The site on this Bdellovibrio L,D-TPase catalytic domain-containing protein posed a mixed chemical problem. A binder had to cover a largely nonpolar helix, rich in alanine, methionine and valine, while also meeting loops that present aromatic rings, charges and exposed backbone. All structures and binding effects described here came from computer modelling, not from measurement.

Target sequence: MKTLSLVLSVLISAGSFAFADTRSYCDEIERLDQLQHLTSDQFKNFFIDGTKIDRIVISKDRKKLYALRDDVVLKSYDVAFGSVPYGPKQFEGDHKTPEGIYTIDSKNPESAYYLGLHIDYPNKADRAFAKSKGRSAGGDIMIHGFPNDAAKNAMVSAVHPFYNWTTGCIALTNLEIQQLYTMTKKGTKVEICKMKAPPTQPAPPPETPQPPEDVEQ

Starting minibinder, 67 residues: LKGLPEEPQERIRASEAFMSLLLQLVYKLKDAEEGKRKVRKLLRRAKREGFTPHQLVEEARKVYEAA

Computed backbone of the complex, before any changes:
């Protein structure tokens, strides 16, 4: 498939390779969401040609993962996160999903969750923050499929992707992680975009005055 | 859980309770598609009405008990 040759030619002529490498997509999620236009046949042809993605972008607000090559969204997936999705993972056991820039540092074809793409959480900053609090940052954050266990698979199948059912990982269906796994190489950058506001809850009844510093800045 | 702020601890406990009820529902129902449909209906209602984590657990318990 030579569909991406035009994009590469434009980048070369403009010297835009540096833009692609340093770019943050978190301010462009609406654009990425609107550009998902490949038909199933177009994606299948790209996939069969063995083309690799060069960026994974994950939006907590949209609950979507975008697989990119050369600033083009090739495929997007609805995802589930840790059960405490607001805020970046900071500590082992906090059920939060990391936020920020990471790298795929290994691929696991024998995951208990079908297939796994390991993310290099905790990075240096993550480790330093957790250490400053006397805590472990945790680890083993993956993009993965459903549980291999049949009963847990059935349970997850009922709630995915509408409910954040992981302990911090990013979950796809087995078909979706198979697609992503095949298109992803070690070293692929993963950008996890923060949730802008906490999940909505019913307003509590009026109560005693609260502290002036509302937690959710 | 120890050492986490109270609010994340409550969300984790509620999530564990909800998933435990769903796993028990999987074992209770012979028709997996009926179970899936009931759970998805509950989740759509939860989103529409803005259920707290505890409200979701309470309503899931009703689904389990009615099955």
């Amino acid at each position: 498939m030579k569909t991406l040759s035009l994009v590469l030619s434009v980048l070369i002529s403009a010297g835009s390779f540096a833009f692609a490498d340093t770019r943050s997509y978190c301010d462009e999620i609406e654009r990425l969401d609107q550009l998902q236009h490949l038909t199933s046949d177009q994606f299948k042809n790209f996939f069969i040609d063995g083309t690799k993605i060069d960026r994974i972008v994950i939006s907590k607000d949209r609950k979507k993962l975008y697989a990119l090559r050369d600033d083009v969204v090739l495929k997007s997936y609805d995802v589930a996160f840790g059960s405490v999705p607001y805020g970046p993972k900071q500590f082992e056991g906090d059920h939060k999903t990391p936020e920020g820039i990471y790298t795929i540092d290994s691929k696991n074809p024998e995951s208990a969750y079908y297939l796994g793409l390991h993310i290099d959480y905790p990075n240096k900053a993550d480790r330093a923050f957790a250490k400053s609090k006397g805590r472990s940052a945790g680890g083993d954050i993956m993009i993965h499929g459903f549980p291999n266990d049949a009963a847990k698979n059935a349970m997850v199948s009922a709630v995915h992707p509408f409910y954040n059912w992981t302990t911090g990982c990013i979950a796809l269906t087995n078909l979706e992680i198979q697609q992503l796994y095949t298109m992803t190489k070690k070293g692929t950058k993963v950008e996890i975009c923060k949730m802008k506001a906490p999940p909505t809850q019913p307003a509590p009844p009026p109560e005693t005055p609260q502290p002036p510093e509302d937690v959710e800045q | 859980l120890k050492g986490l702020p109270e609010e994340p601890q409550e969300r984790i406990r509620a999530s564990e309770a909800f998933m435990s009820l769903l796993l028990q529902l999987v074992y209770k129902l012979k028709d997996a598609e009926e179970g899936k449909r009931k759970v998805r209906k509950l989740l759509r209602r939860a989103k529409r009405e803005g259920f707290t984590p505890h409200q979701l657990v309470e309503e899931a318990r009703k689904v389990y008990e009615a099955a």

Each candidate made one change to the current lead, initially the starting design, and was compared with it.

## Candidate 1: Leu23

Valine went in place of the binder's Leu23, which lay in helix 1 against target Ala151, Lys152 and Met155. The predicted loss was large, and leucine stayed. Valine reached only Met155, the binder shifted, and its Val26 lost Met155. Leucine's length probably helped it span this stretch of target helix.

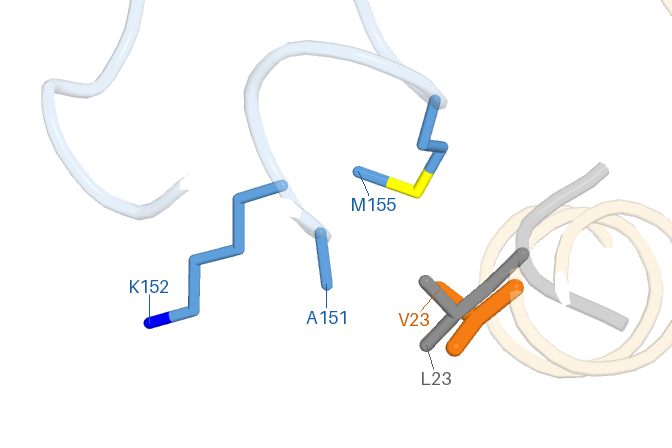
Valine (orange) in place of Leu23 (gray), with target Ala151, Lys152 and Met155 (blue). Only one of the repeated predictions is pictured each time, with dashes for its possible hydrogen bonds; the text follows the consensus of the predictions, so the two can differ.

## Candidate 2: Leu22

This candidate had valine in place of Leu22, a helix 1 residue touching target Met155. The modelled interface improved, making this the current lead. Valine met both Met155 and Val159. In the shifted pose, binder Met19 gained target Val159 and binder Leu43 gained Phe162, although binder Val26 lost Ala154 and Met155. The shorter side chain may have let the binder settle around Val159.

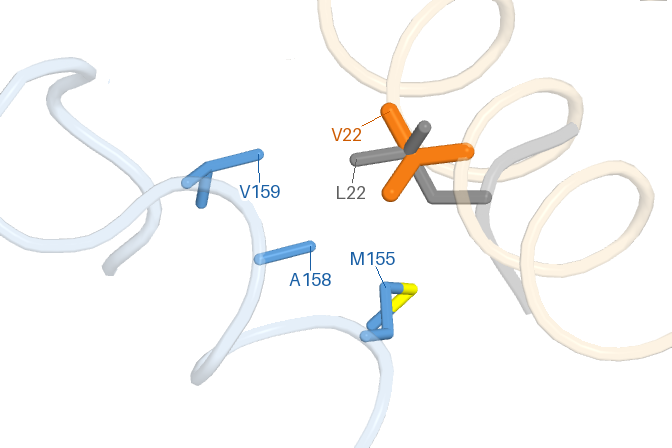
Valine in place of Leu22, with target Met155, Ala158 and Val159.

## Candidate 3: Pro8

Aspartate was tried in place of Pro8, which grazed target Val84 from helix 1. A predicted gain followed, and the change was kept. Asp8 formed a salt bridge with target Lys96, and binder Ile12 picked up Val84. Charge pairing was the likely benefit, though removing proline may also have mattered.

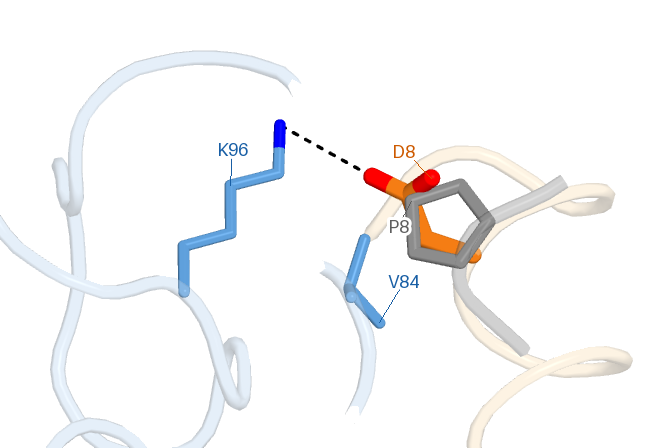
Aspartate in place of Pro8, with target Val84 and Lys96.

## Candidate 4: Leu43

In helix 2, arginine went in place of Leu43, which rested against target Val159 and Tyr163. The modelled interface deteriorated sharply, so the change was dropped. Arginine touched Phe162 instead, the pose moved, and binder Arg40 lost its hydrogen bonds to the target backbone. A long, charged side chain seemed ill suited to this nonpolar patch.

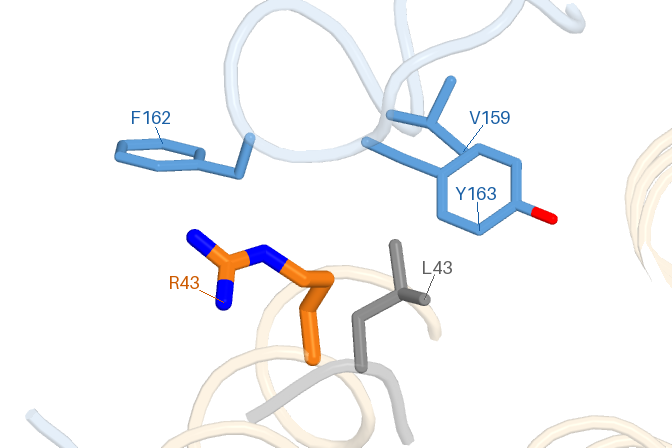
Arginine in place of Leu43, with target Val159, Phe162 and Tyr163.

## Candidate 5: Arg40

Histidine stood in place of Arg40, a helix 2 residue that touched target Phe162 and hydrogen-bonded to the backbone of Ser157, Ala158 and His160. The prediction hardly moved, and arginine remained. In a shifted pose, histidine kept Phe162 and the Ala158 bond, suggesting that the full network was not essential.

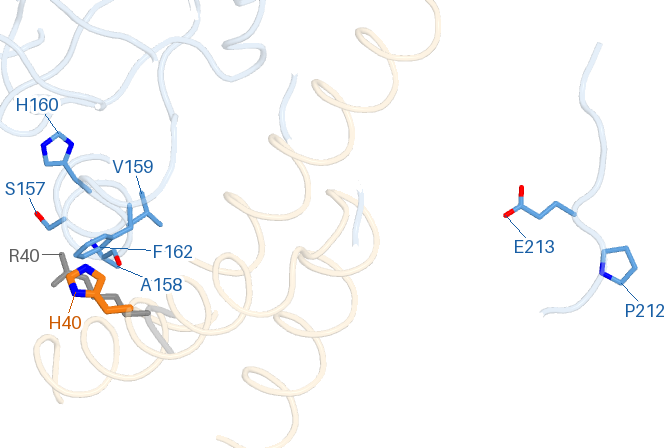
Histidine in place of Arg40, with target Ser157, Ala158, His160 and Phe162.

## Candidate 6: Arg11

The change was glutamate in place of Arg11, which leaned on target Val84 from helix 1. With no clear predicted gain or loss, it was set aside. Glutamate also met Val84, so this contact appeared indifferent to the sign of the charge.

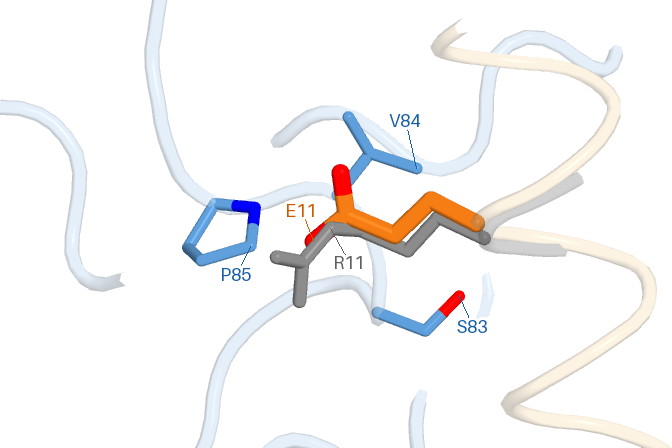
Glutamate in place of Arg11, with target Ser83, Val84 and Pro85.

## Candidate 7: Ile12

Valine was put in place of Ile12, a helix 1 residue contacting target Val84 and His95. The modelled interface held about level, and the current lead stood. The pose shifted and valine retained only His95; a smaller branched, nonpolar side chain apparently sufficed.

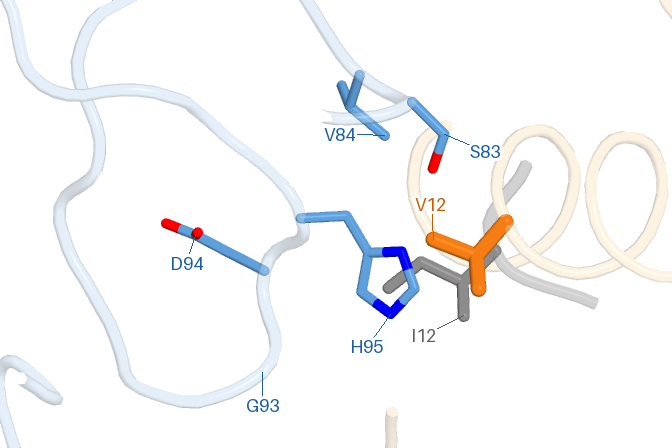
Valine in place of Ile12, with target Val84, Asp94 and His95.

## Candidate 8: Leu43

Asparagine went in place of Leu43, the helix 2 partner of target Val159 and Tyr163. The result was a large predicted loss, and leucine was retained. Asparagine only brushed Val159, Phe162 and Tyr163, the binder moved, and its Arg40 again lost its bonds to the target backbone. Together with the arginine result, this pointed to a need for nonpolar bulk here.

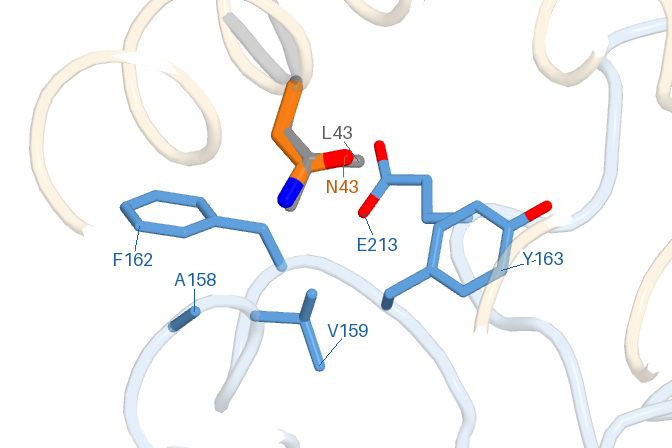
Asparagine in place of Leu43, with the old binder overlaid on the new pose beside target Val159, Phe162 and Tyr163.

## Candidate 9: Ile12

This candidate carried asparagine in place of Ile12, which sat against target Val84 and His95. The modelled interface deteriorated, and the change was discarded. Asparagine hydrogen-bonded to target Ser83 and His95 and still lay against His95, but lost Val84. The new bonds probably did not repay the cost of taking an amide out of water.

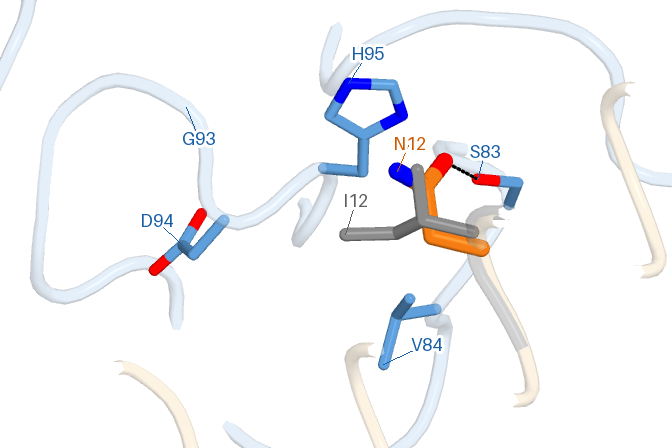
Asparagine in place of Ile12, with target Ser83, Val84 and His95.

## Candidate 10: Lys47

Arginine was tested in place of Lys47, which reached from helix 2 to target Pro206. The predicted effect was negligible, so lysine stayed. Arginine found no lasting partner on the target, implying that the Pro206 contact contributed little.

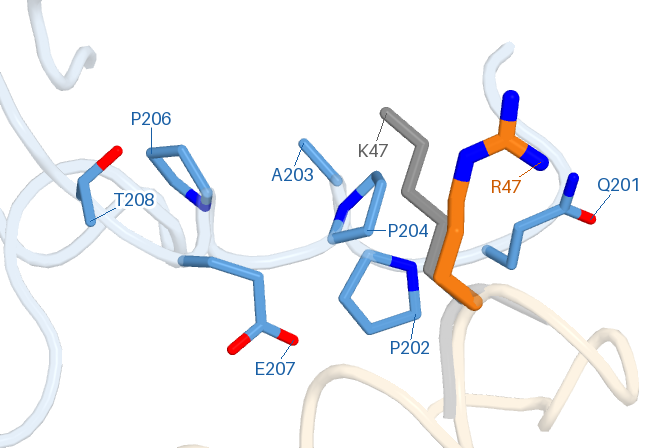
Arginine in place of Lys47, with target Pro202, Pro204 and Pro206.

## Candidate 11: Lys36

Helix 2 received glutamate in place of Lys36, which touched target Ala158. The modelled interface was much the same, leaving the current lead in place. Glutamate preserved the contact, which presumably depended on the side chain's carbon stem more than its charge.

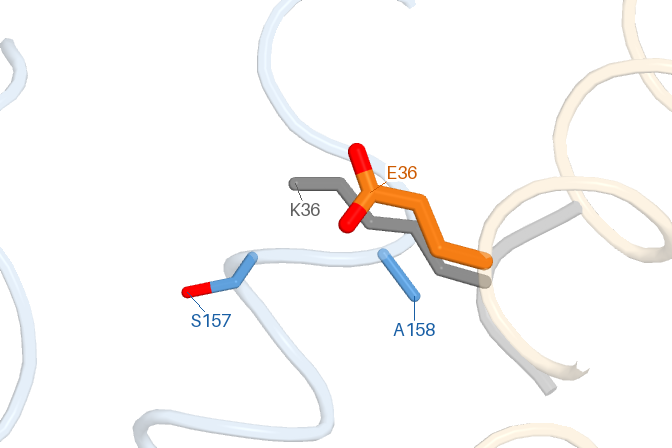
Glutamate in place of Lys36, with target Ser157 and Ala158.

## Candidate 12: Leu4

Isoleucine went in place of Leu4, a binder loop residue lying against target Asp94. The prediction was essentially unchanged, and leucine remained. Isoleucine kept Asp94, while the shifted binder gained a hydrogen bond from its Lys2 backbone to target Arg135. The contacts did not explain why that bond brought no benefit.

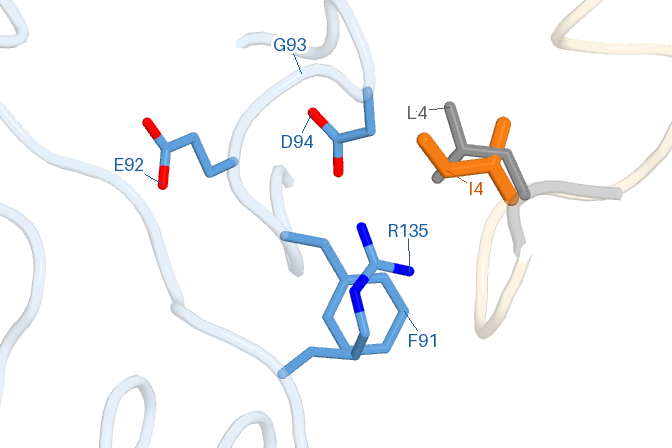
Isoleucine in place of Leu4, with target Asp94 and Arg135.

## Candidate 13: Ile12

Histidine was tried in place of Ile12, next to target Val84 and His95. The modelled interface deteriorated greatly, and isoleucine stayed. Histidine met only His95, the pose changed, and binder Arg40 lost its bond to the target's Ala158 backbone. Since valine had given up Val84 harmlessly, the ring's bulk and polarity were the likelier causes.

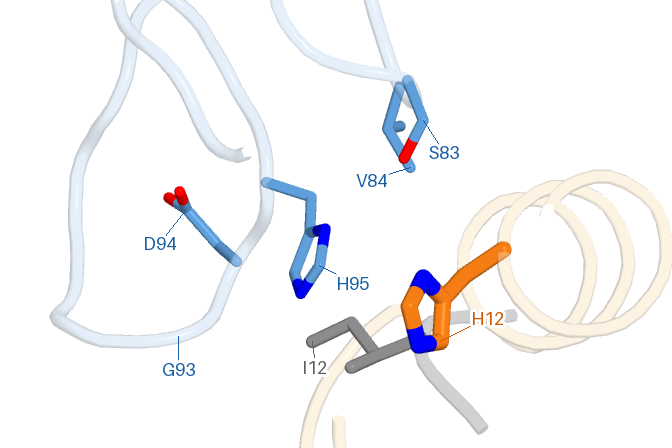
Histidine in place of Ile12, with target Val84, Asp94 and His95.

## Candidate 14: Leu56

In helix 3, tyrosine stood in place of Leu56, which contacted target Tyr163. Neither gain nor loss was evident in the prediction, and the change was not kept. Tyrosine made the same contact, so a ring seemed to offer nothing beyond leucine.

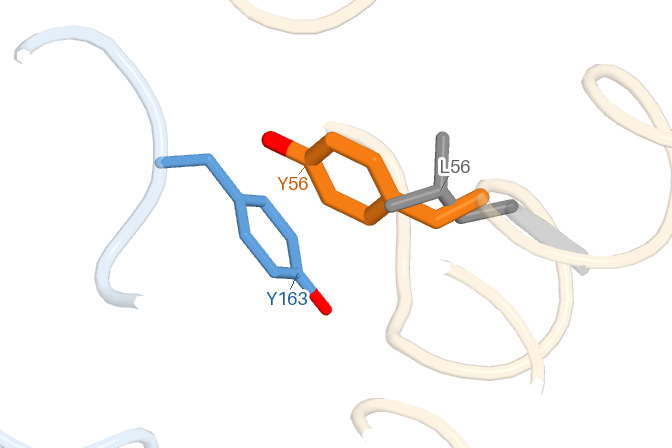
Tyrosine in place of Leu56, with target Tyr163.

## Candidate 15: Gly35

Valine went in place of Gly35, a helix 2 residue without consistent target contact. It brought a predicted gain and became part of the current lead. Valine only skimmed target Ala158, but the pose shifted and binder Val26 gained target Ala151, Ala154 and Met155. The benefit was probably indirect, perhaps through a firmer helix 2 or altered packing between the binder's helices.

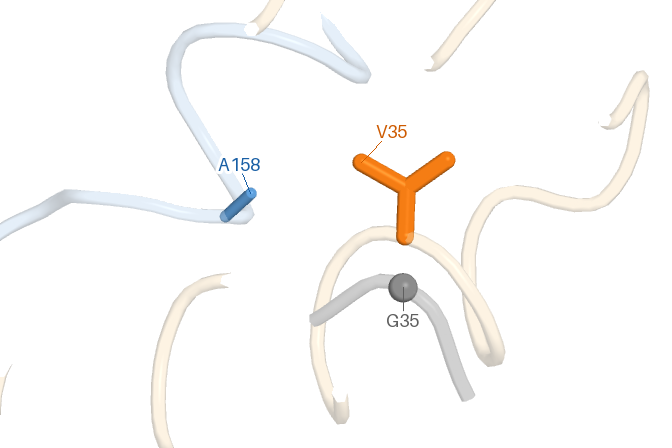
Valine in place of Gly35, with target Ala158.

## Candidate 16: Lys36

Tyrosine was put in place of Lys36, which now touched target Ser157 and Ala158 and hydrogen-bonded to Ser157. The modelled interface came out about even, so lysine remained. Tyrosine only lay against Ser157. As the binder moved, its Leu23 gained target Lys152 and its Arg40 settled against Ala158, while its Leu43 lost Tyr163. These effects may have cancelled.

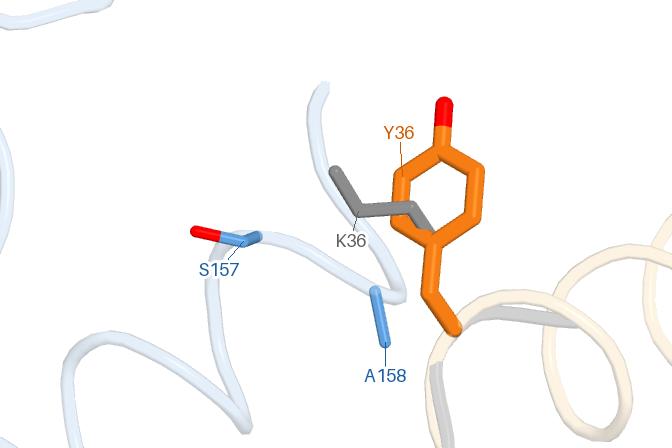
Tyrosine in place of Lys36, with the old binder overlaid on the new pose beside target Ser157 and Ala158.

## Candidate 17: Ser15

Helix 1 received valine in place of Ser15, which hydrogen-bonded to target Tyr163. Little changed in the prediction, and serine stayed. Valine rested against target Ser83 and Tyr163, while binder Val22 lost Val159 in the shifted pose. The added packing plausibly offset the missing bond.

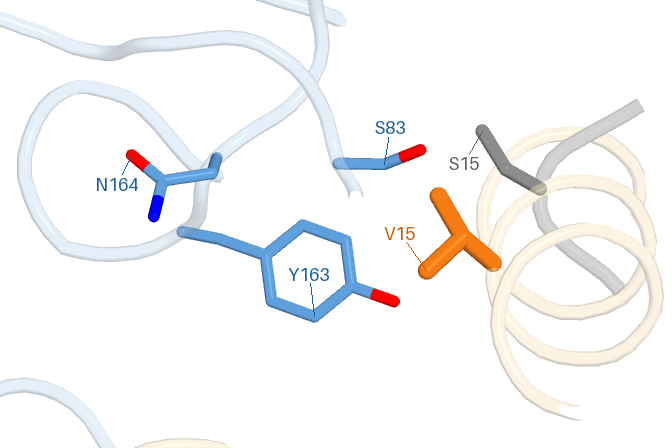
Valine in place of Ser15, with target Ser83, Tyr163 and Asn164.

## The resulting design

The best design was candidate 15, combining aspartate in place of Pro8, valine in place of Leu22 and valine in place of Gly35. It showed a large predicted gain over the start, and its interface was modelled with confidence.

Final sequence: LKGLPEEDQERIRASEAFMSLVLQLVYKLKDAEEVKRKVRKLLRRAKREGFTPHQLVEEARKVYEAA

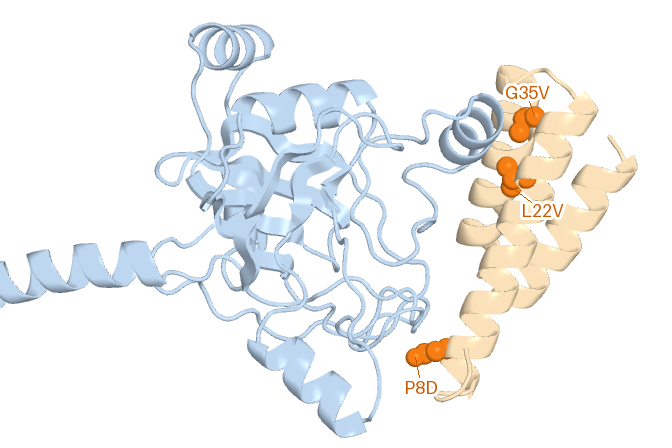
The whole final complex, with the target pale blue, the binder pale orange and side chains that differ from the start as orange spheres.

## What the target wanted

The predictions favored a nonpolar binder face over target Met155, Val159 and Tyr163. Binder Leu23, Leu43 and the smaller Val22 carried it, alongside Phe18, Met19 and Val26, which were not varied. Toward the target's loops, they favored isoleucine or valine at binder position 12 and aspartate at 8, opposite target Lys96. Valine was preferred to glycine at 35, despite little direct contact.

Binder positions 4, 11, 15, 36, 40, 47 and 56 tolerated the alternatives tried, including charge reversals at 11 and 36. The predictions argued against shortening Leu23 to valine, placing polar or charged side chains at 43, and putting an amide or a bulky polar ring at 12.